The target is a bacterial thioesterase.

Target sequence: MRYLAKVHVRWDDLDAFGHINNAKYLTYAQEARSDFTWFSRQKAGKTPLLFDMVVARAEVDYIEPIYDGGMDVDCQIWITRIGNASFEMEYEIIHKGVIRARVKTTQVAVSVETKRSRPLSDEEREFLAEYLEESK

Starting minibinder sequence: SNRAMMEELFEQLKDLLAQLGDEFKLPDQEIIFRYPNGEVVRFTQTVDEDGNVSHVLQVFDADGNLIDELEQ

The predicted pose of the binder on its target:
Amino acid sequence: MRYLAKVHVRWDDLDAFGHINNAKYLTYAQEARSDFTWFSRQKAGKTPLLFDMVVARAEVDYIEPIYDGGMDVDCQIWITRIGNASFEMEYEIIHKGVIRARVKTTQVAVSVETKRSRPLSDEEREFLAEYLEESK
Amino acid sequence: SNRAMMEELFEQLKDLLAQLGDEFKLPDQEIIFRYPNGEVVRFTQTVDEDGNVSHVLQVFDADGNLIDELEQ
């Protein structure tokens, strides 16, 4: 399934040409990802999920600019791959029914103790699998 | 100008990545922007053996040719 996050677009995000600054789409993706991570921890109860993830790679496909500010946009999130210590997440940023940008991130789980990559836990894998939509 | 816009984007992306947790010494990181006209902007963070961080911003045309670059 896909997770839906609402992300607030600030007035200050507009550039001098009256459209959203290109770098802000990564900020929106990050806010949506944080919402998803917080939701996973609420669902897990006492077992923390998806903590200490780092983004190793991000890709942004600009499709159509956003010309508004001071409102919310929809960001749909789903998983496209689950590896041993990493997963791939895809995002669609939607405003007025139009996909404005597509984002992909590759995230790596890290250990606070070793400061190196760690395997995803069984609980993490099970949660991510609920949102898995294989690449088409 | 294109150069001034690149320098502004470079600084924005550098600031964004500087807010990542530094406790873990992040691996090399890459951000790729693809535009409808076929242009691609690639921003790379590299961490050397001593922990020094460097950044490269590259602009490619629709044919994949490197047409501009900034490095720090």
């Amino acid at each position: 399934m896909r997770y839906l996050a609402k992300v607030h677009v600030r007035w200050d995000d507009l550039d001098a040409f009256g459209h959203i600054n290109n770098a802000k789409y990564l900020t929106y993706a990050q806010e949506a990802r944080s919402d998803f991570t917080w939701f996973s921890r609420q669902k897990a109860g006492k077992t923390p999920l998806l903590f200490d993830m780092v983004v190793a790679r991000a890709e942004v496909d600009y499709i159509e600019p956003i010309y508004d500010g001071g409102m919310d946009v929809d960001c749909q999130i789903w998983i496209t791959r689950i590896g041993n210590a990493s997963f791939e997440m895809e995002y669609e940023i939607i405003h007025k029914g139009v996909i404005r940008a597509r984002v992909k991130t590759t995230q790596v789980a890290v250990s606070v103790e070793t400061k190196r990559s760690r395997p995803l836990s069984d609980e993490e894998r099970e949660f991510l699998a609920e949102y898995l939509e294989e690449s088409k | 100008s294109n150069r001034a816009m690149m320098e502004e984007l470079f600084e924005q992306l550098k600031d964004l990545l500087a807010q990542l947790g530094d406790e873990f010494k992040l691996p090399d990181q890459e951000i790729i922007f693809r535009y409808p006209n076929g242009e691609v902007v690639r921003f790379t963070q590299t961490v050397d053996e001593d922990g020094n961080v460097s950044h490269v911003l590259q602009v490619f045309d629709a044919d994949g040719n490197l047409i501009d670059e900034l490095e720090q």

Every structure and binding effect described here is computed rather than measured.

The first candidate changes E to W at position 30, in the binder's first strand. The glutamate pairs its backbone with target A56 and A58 and forms a salt bridge with target R57. Does predicted binding improve over the parent sequence, meaning the best design so far?

Result: No, it is on a par, so the parent stays. Tryptophan keeps the backbone pairing and lies against target R57 and E59, which suggests that the salt bridge is replaceable.

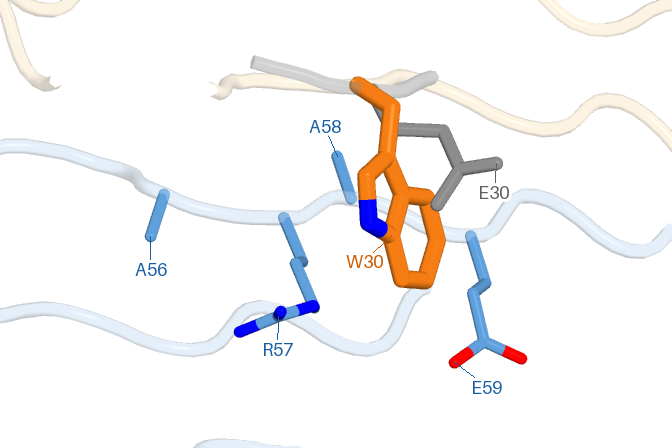
E to W at position 30, with the old side chain gray, the new one orange, and target A56, R57, A58 and E59 blue. Only one of the repeated predictions is pictured each time, with dashes for its possible hydrogen bonds; some don't hold up in repeat predictions, and the text doesn't count them.

Next comes L to Q at position 20, in the first helix, where leucine has no lasting contact with the target. Does predicted binding drop?

Result: No, it climbs sharply, and this candidate becomes the parent. Glutamine only grazes target V55, while binder L26 gains contact with target A56. These small changes do not explain so large a gain.

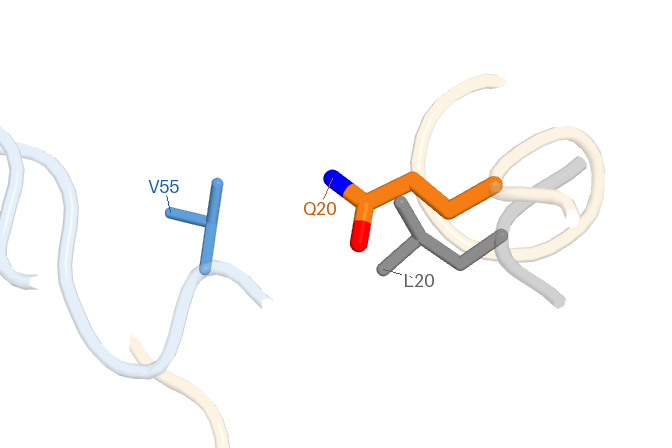
L to Q at position 20, beside target V55.

Binder F24 sits in a loop, resting against target V110 and K115. Is F to N at position 24 predicted to be better, worse or a tie?

Result: Worse. Asparagine only brushes target V54, and binder L26 trades target A56 for V110. A small polar side chain probably suits this largely nonpolar patch poorly.

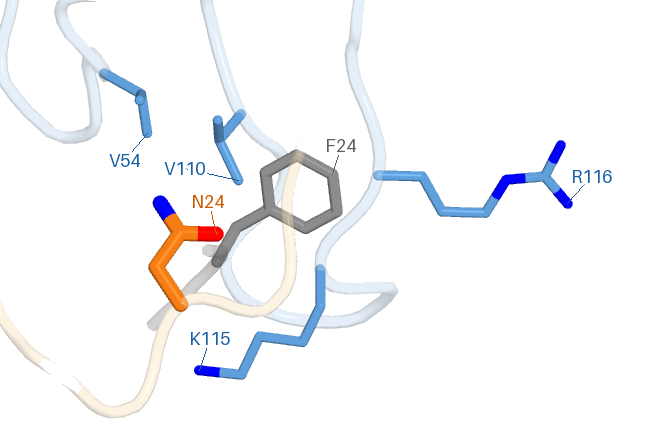
F to N at position 24, with target V54, V110, K115 and R116.

E to R at position 8 reverses the charge of a helix residue that just reaches target N21. Does it enhance predicted affinity?

Result: No, it is comparable, and the parent is unchanged. Arginine finds no stable partner on the target, so charge here seems to matter little.

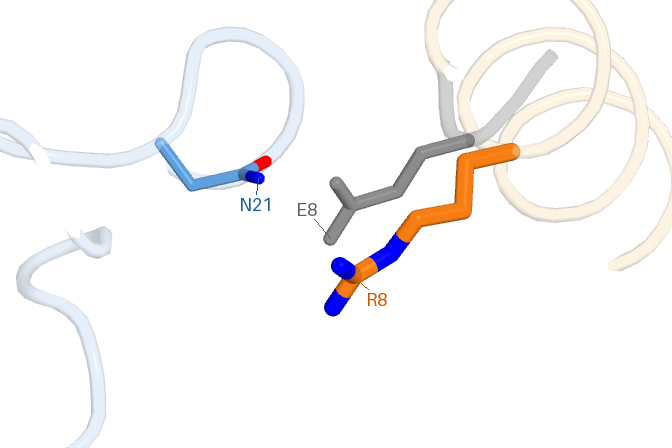
E to R at position 8, near target N21.

In the same helix, binder L16 leans on target L26. If L to W at position 16 is the only difference from the parent, does modelled binding stay the same?

Result: No, it increases, and the mutation is kept. Tryptophan packs against target L26, V55 and A58 and hydrogen bonds to target Q30 and the backbone of target L26. Binder Q20 now hydrogen bonds to target Q30 and R33 and pairs backbones with target V55. The large ring, which also carries a polar NH, may seat the helix more snugly.

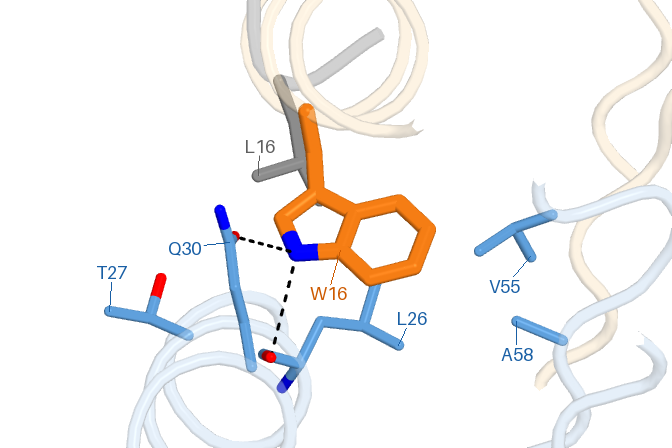
L to W at position 16, among target L26, T27, Q30, V55 and A58.

Binder F33, in the first strand, contacts target L26, V60 and Y62. Does F to L at position 33 improve predicted binding?

Result: Yes, it improves, and L33 joins W16 and Q20 in the parent sequence. Leucine keeps target V60 and Y62 but leaves target L26, while binder I31 loses target A58 and binder Y35 loses target N22. Those losses do not explain the gain, though a smaller side chain might fit better now that binder W16 also presses on target L26.

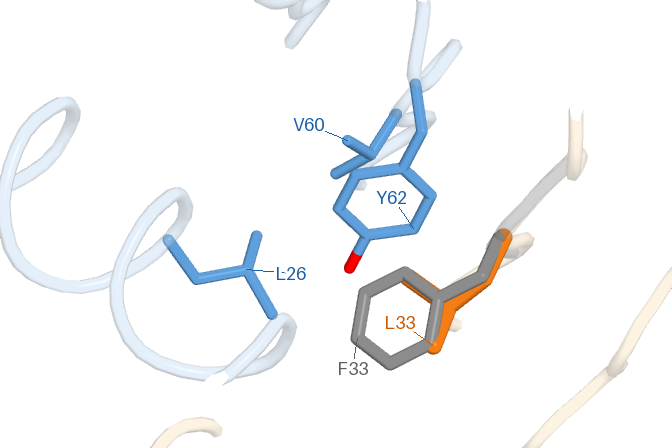
F to L at position 33, with target L26, V60 and Y62.

L to K at position 33 replaces that leucine, which lies against target V60 and Y62, with a positively charged residue. Does predicted binding drop?

Result: Yes, it drops steeply. Lysine touches and hydrogen bonds to target Y62 but loses V60. Binder Q12 also loses target A23, and binder Q20 loses its backbone bond to target V55. The likely cost is placing a charge in a hydrophobic site.

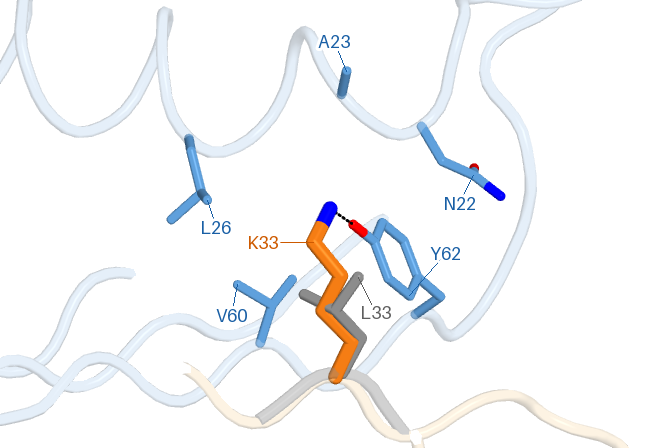
L to K at position 33, with target N22, A23, L26, V60 and Y62.

Binder D28, early in the first strand, makes only glancing contact with target A56. Is the prediction for D to I at position 28 better, worse or a tie?

Result: A tie. Isoleucine likewise only skims target A56, so its hydrophobic surface apparently goes unused.

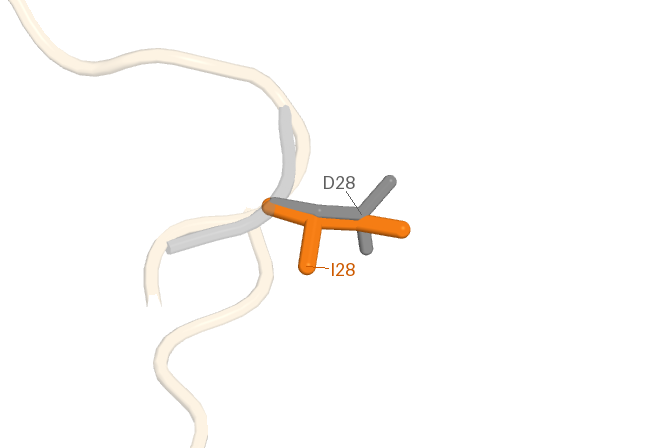
D to I at position 28, with no target residue close enough to draw.

Binder I32 pairs its backbone with target A58 and V60 and rests on target E59. Does I to V at position 32 enhance computed affinity?

Result: No, it is comparable. The shorter valine loses target E59 but preserves the backbone bonds, which are probably this position's main contribution.

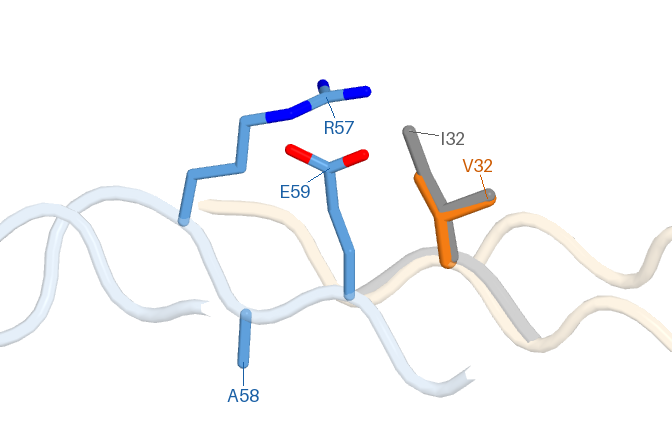
I to V at position 32, alongside target R57, A58 and E59.

In the current parent, binder F24 nestles among target V54, V110, V112 and K115. With only F to M at position 24, does predicted binding remain the same?

Result: Yes, about the same, although methionine holds no steady target contact. Set beside asparagine, this hints that a sizeable nonpolar side chain is enough, but the contacts do not explain the difference.

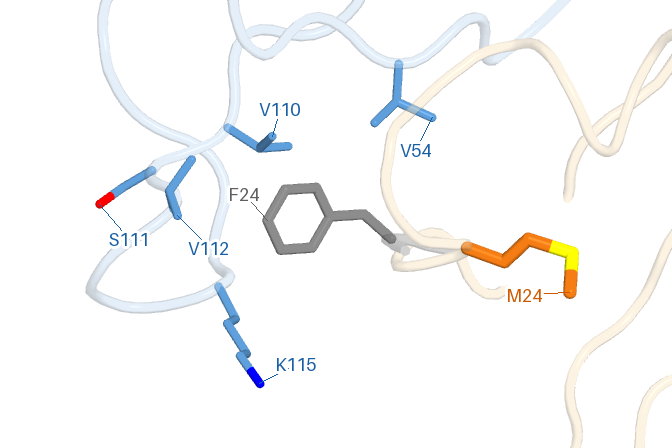
F to M at position 24, with target V54, V110, S111, V112 and K115.

E to Q at position 30 neutralizes the glutamate that lies against target R57 and forms a salt bridge with it. Does predicted binding improve?

Result: No, it is on a par. Glutamine hydrogen bonds to target R57 and keeps the backbone pairing with target A56 and A58. Again, the charge looks optional.

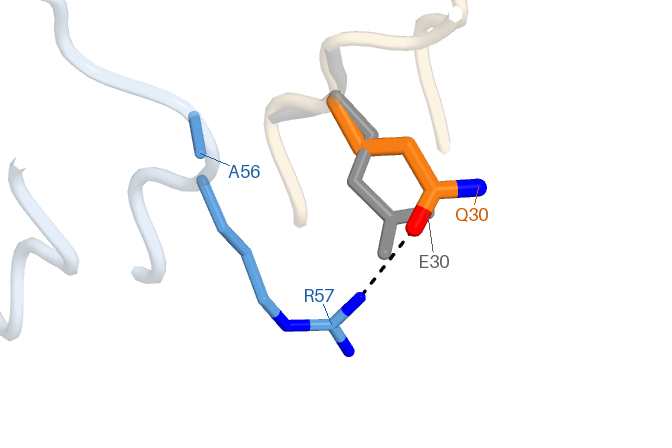
E to Q at position 30, beside target A56 and R57.

V to K at position 56 alters a residue in the binder's third strand that has no stable target contact. Does modelled binding drop?

Result: No, it holds steady. Lysine does not engage the target either, which is presumably why a charge is tolerated here.

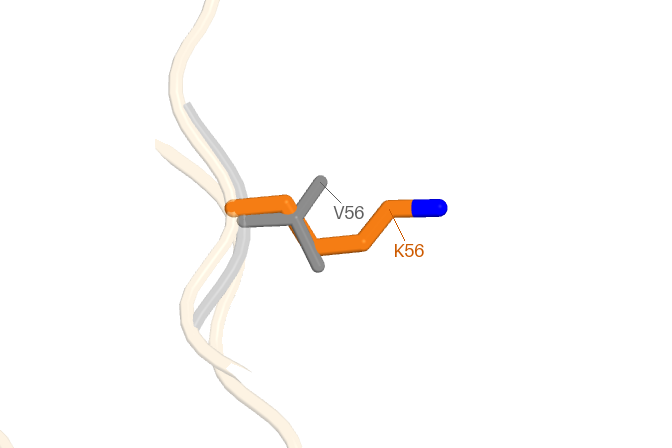
V to K at position 56, with no target residue near enough to show.

Binder L13, in the first helix, lightly touches target L26. Is L to F at position 13 predicted to be better, worse or a tie?

Result: Worse, even though phenylalanine packs against target A23 and L26. The contacts offer no clear cause, but the ring may crowd a region that binder W16 already occupies.

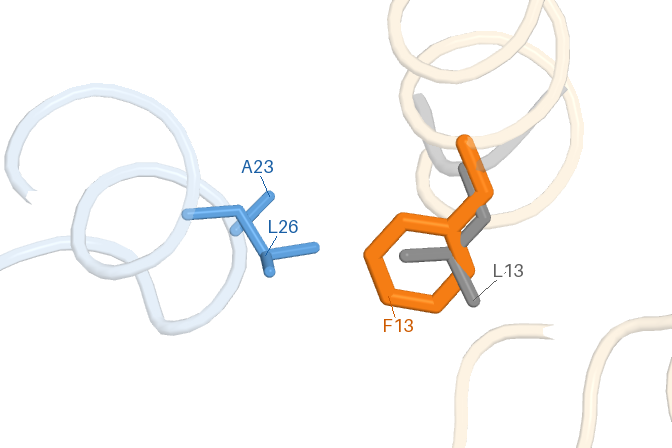
L to F at position 13, next to target A23 and L26.

Binder V53 is another third-strand residue without a lasting target contact. Does V to I at position 53 enhance predicted affinity?

Result: No, it is comparable. Isoleucine also stays out of the interface, so its extra carbon likely has nothing to contribute.

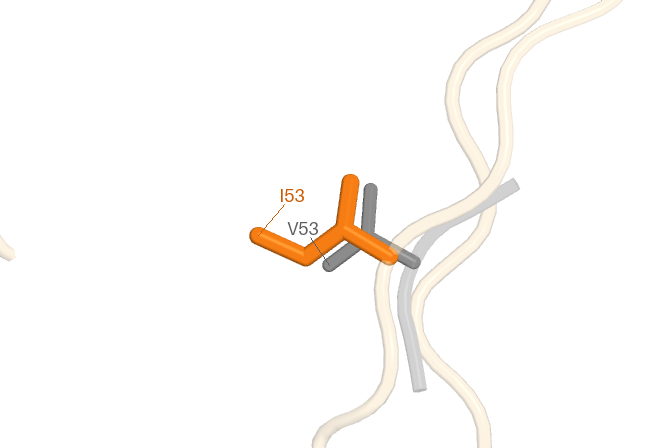
V to I at position 53, with no target residue within drawing range.

Binder Q29, in the first strand, hydrogen bonds to the backbone of target V55. If Q to I at position 29 is the sole change, does computed binding stay the same?

Result: No, it decreases greatly. Isoleucine touches target A56, but its side chain cannot hydrogen bond. Binder W16 also loses target V55 and A58, and binder Q20 loses its backbone bond to V55. The glutamine appears to help hold both strand and helix against the target.

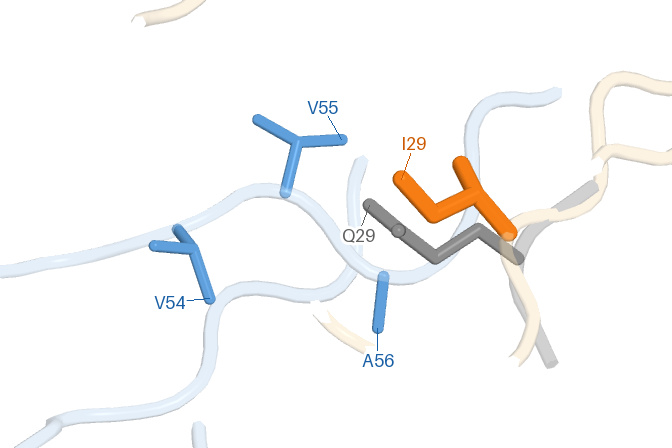
Q to I at position 29, with target V54, V55 and A56.

E to D at position 23 shortens a loop residue that forms a salt bridge with target K115. Does predicted binding improve?

Result: No, it is on a par. Aspartate loses the bridge and finds no steady replacement. That pairing probably adds little, as is common when water competes for the charges.

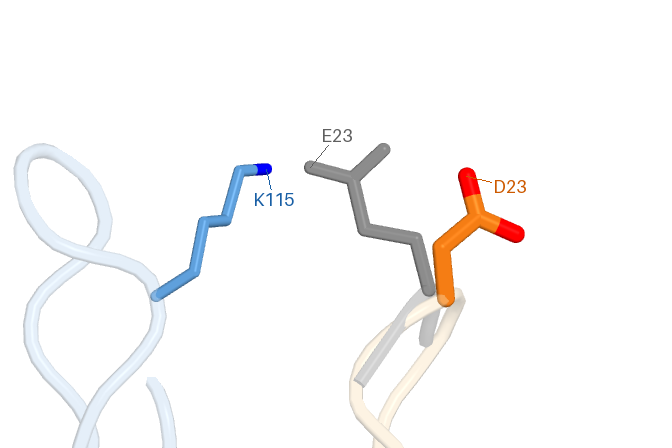
E to D at position 23, near target K115.

Binder P36, in the loop after the first strand, sits against target Y62. Does P to I at position 36 make predicted binding drop?

Result: No, it holds steady. Isoleucine reaches target Y62, I63 and P65, and binder Y35 regains contact with target N22. Losing proline's rigidity may offset the added packing.

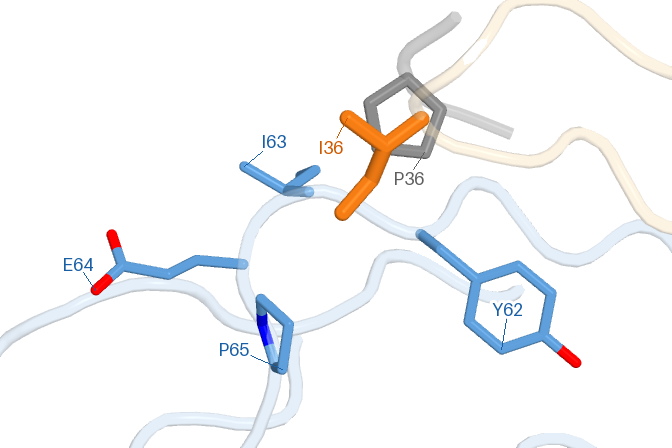
P to I at position 36, with target Y62, I63, E64 and P65.

E to D at position 30 shortens the side chain paired with target R57 while keeping its charge. Is the predicted outcome better, worse or a tie?

Result: A tie. Aspartate retains the backbone bonds, packing and salt bridge. Binder R42 now sits near the like-charged target R57, and binder L26 loses target V108, apparently at little net cost.

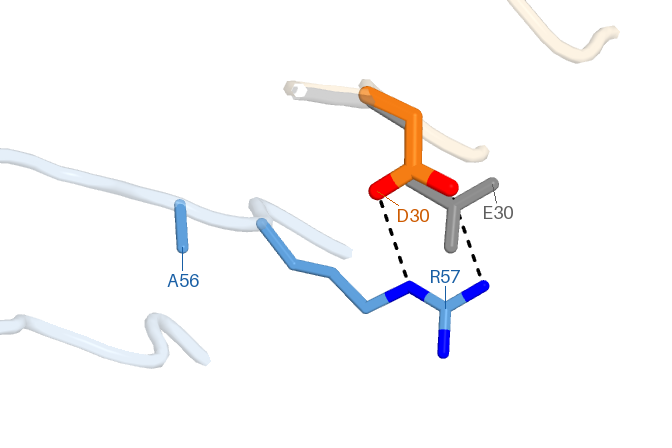
E to D at position 30, beside target A56 and R57.

The best candidate overall carries L to W at position 16, L to Q at position 20 and F to L at position 33. It is predicted to bind far better than the start, and its interface is modelled with confidence.

Final sequence: SNRAMMEELFEQLKDWLAQQGDEFKLPDQEIILRYPNGEVVRFTQTVDEDGNVSHVLQVFDADGNLIDELEQ

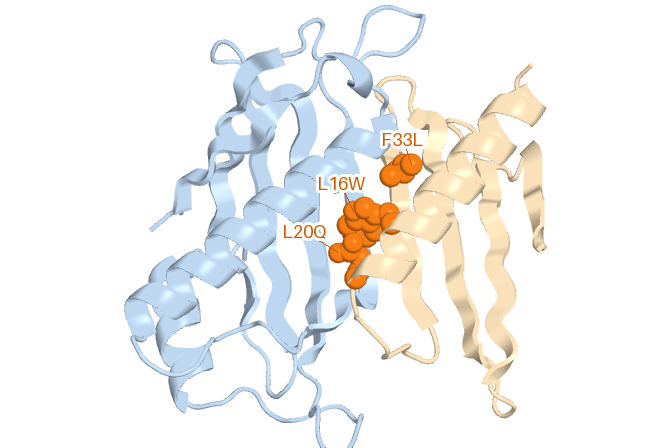
The whole final complex, with the target pale blue, the binder pale orange and the side chains that differ from the start as orange spheres.

For this target, the predictions favor a binder strand whose positions 30, 32 and 34 pair backbones with target A56, A58, V60 and Y62. Along that strand, they favor glutamine at 29 to bond with the backbone of target V55, and a medium-sized hydrophobic residue at 33, leucine over phenylalanine, against target V60 and Y62. In the binder's helix, they favor tryptophan at 16 for both packing and hydrogen bonding, with glutamine at 20 facing target Q30 and R33. Loop position 24 does best with a sizeable nonpolar residue, either phenylalanine or methionine.

The binder changes to avoid, by these predictions, are above all lysine at 33 and isoleucine at 29, followed by asparagine at 24 and phenylalanine at 13. The mutations tried at binder positions 8, 23, 28, 30, 32, 36, 53 and 56 make little predicted difference, including those that give up a salt bridge to target R57 or K115.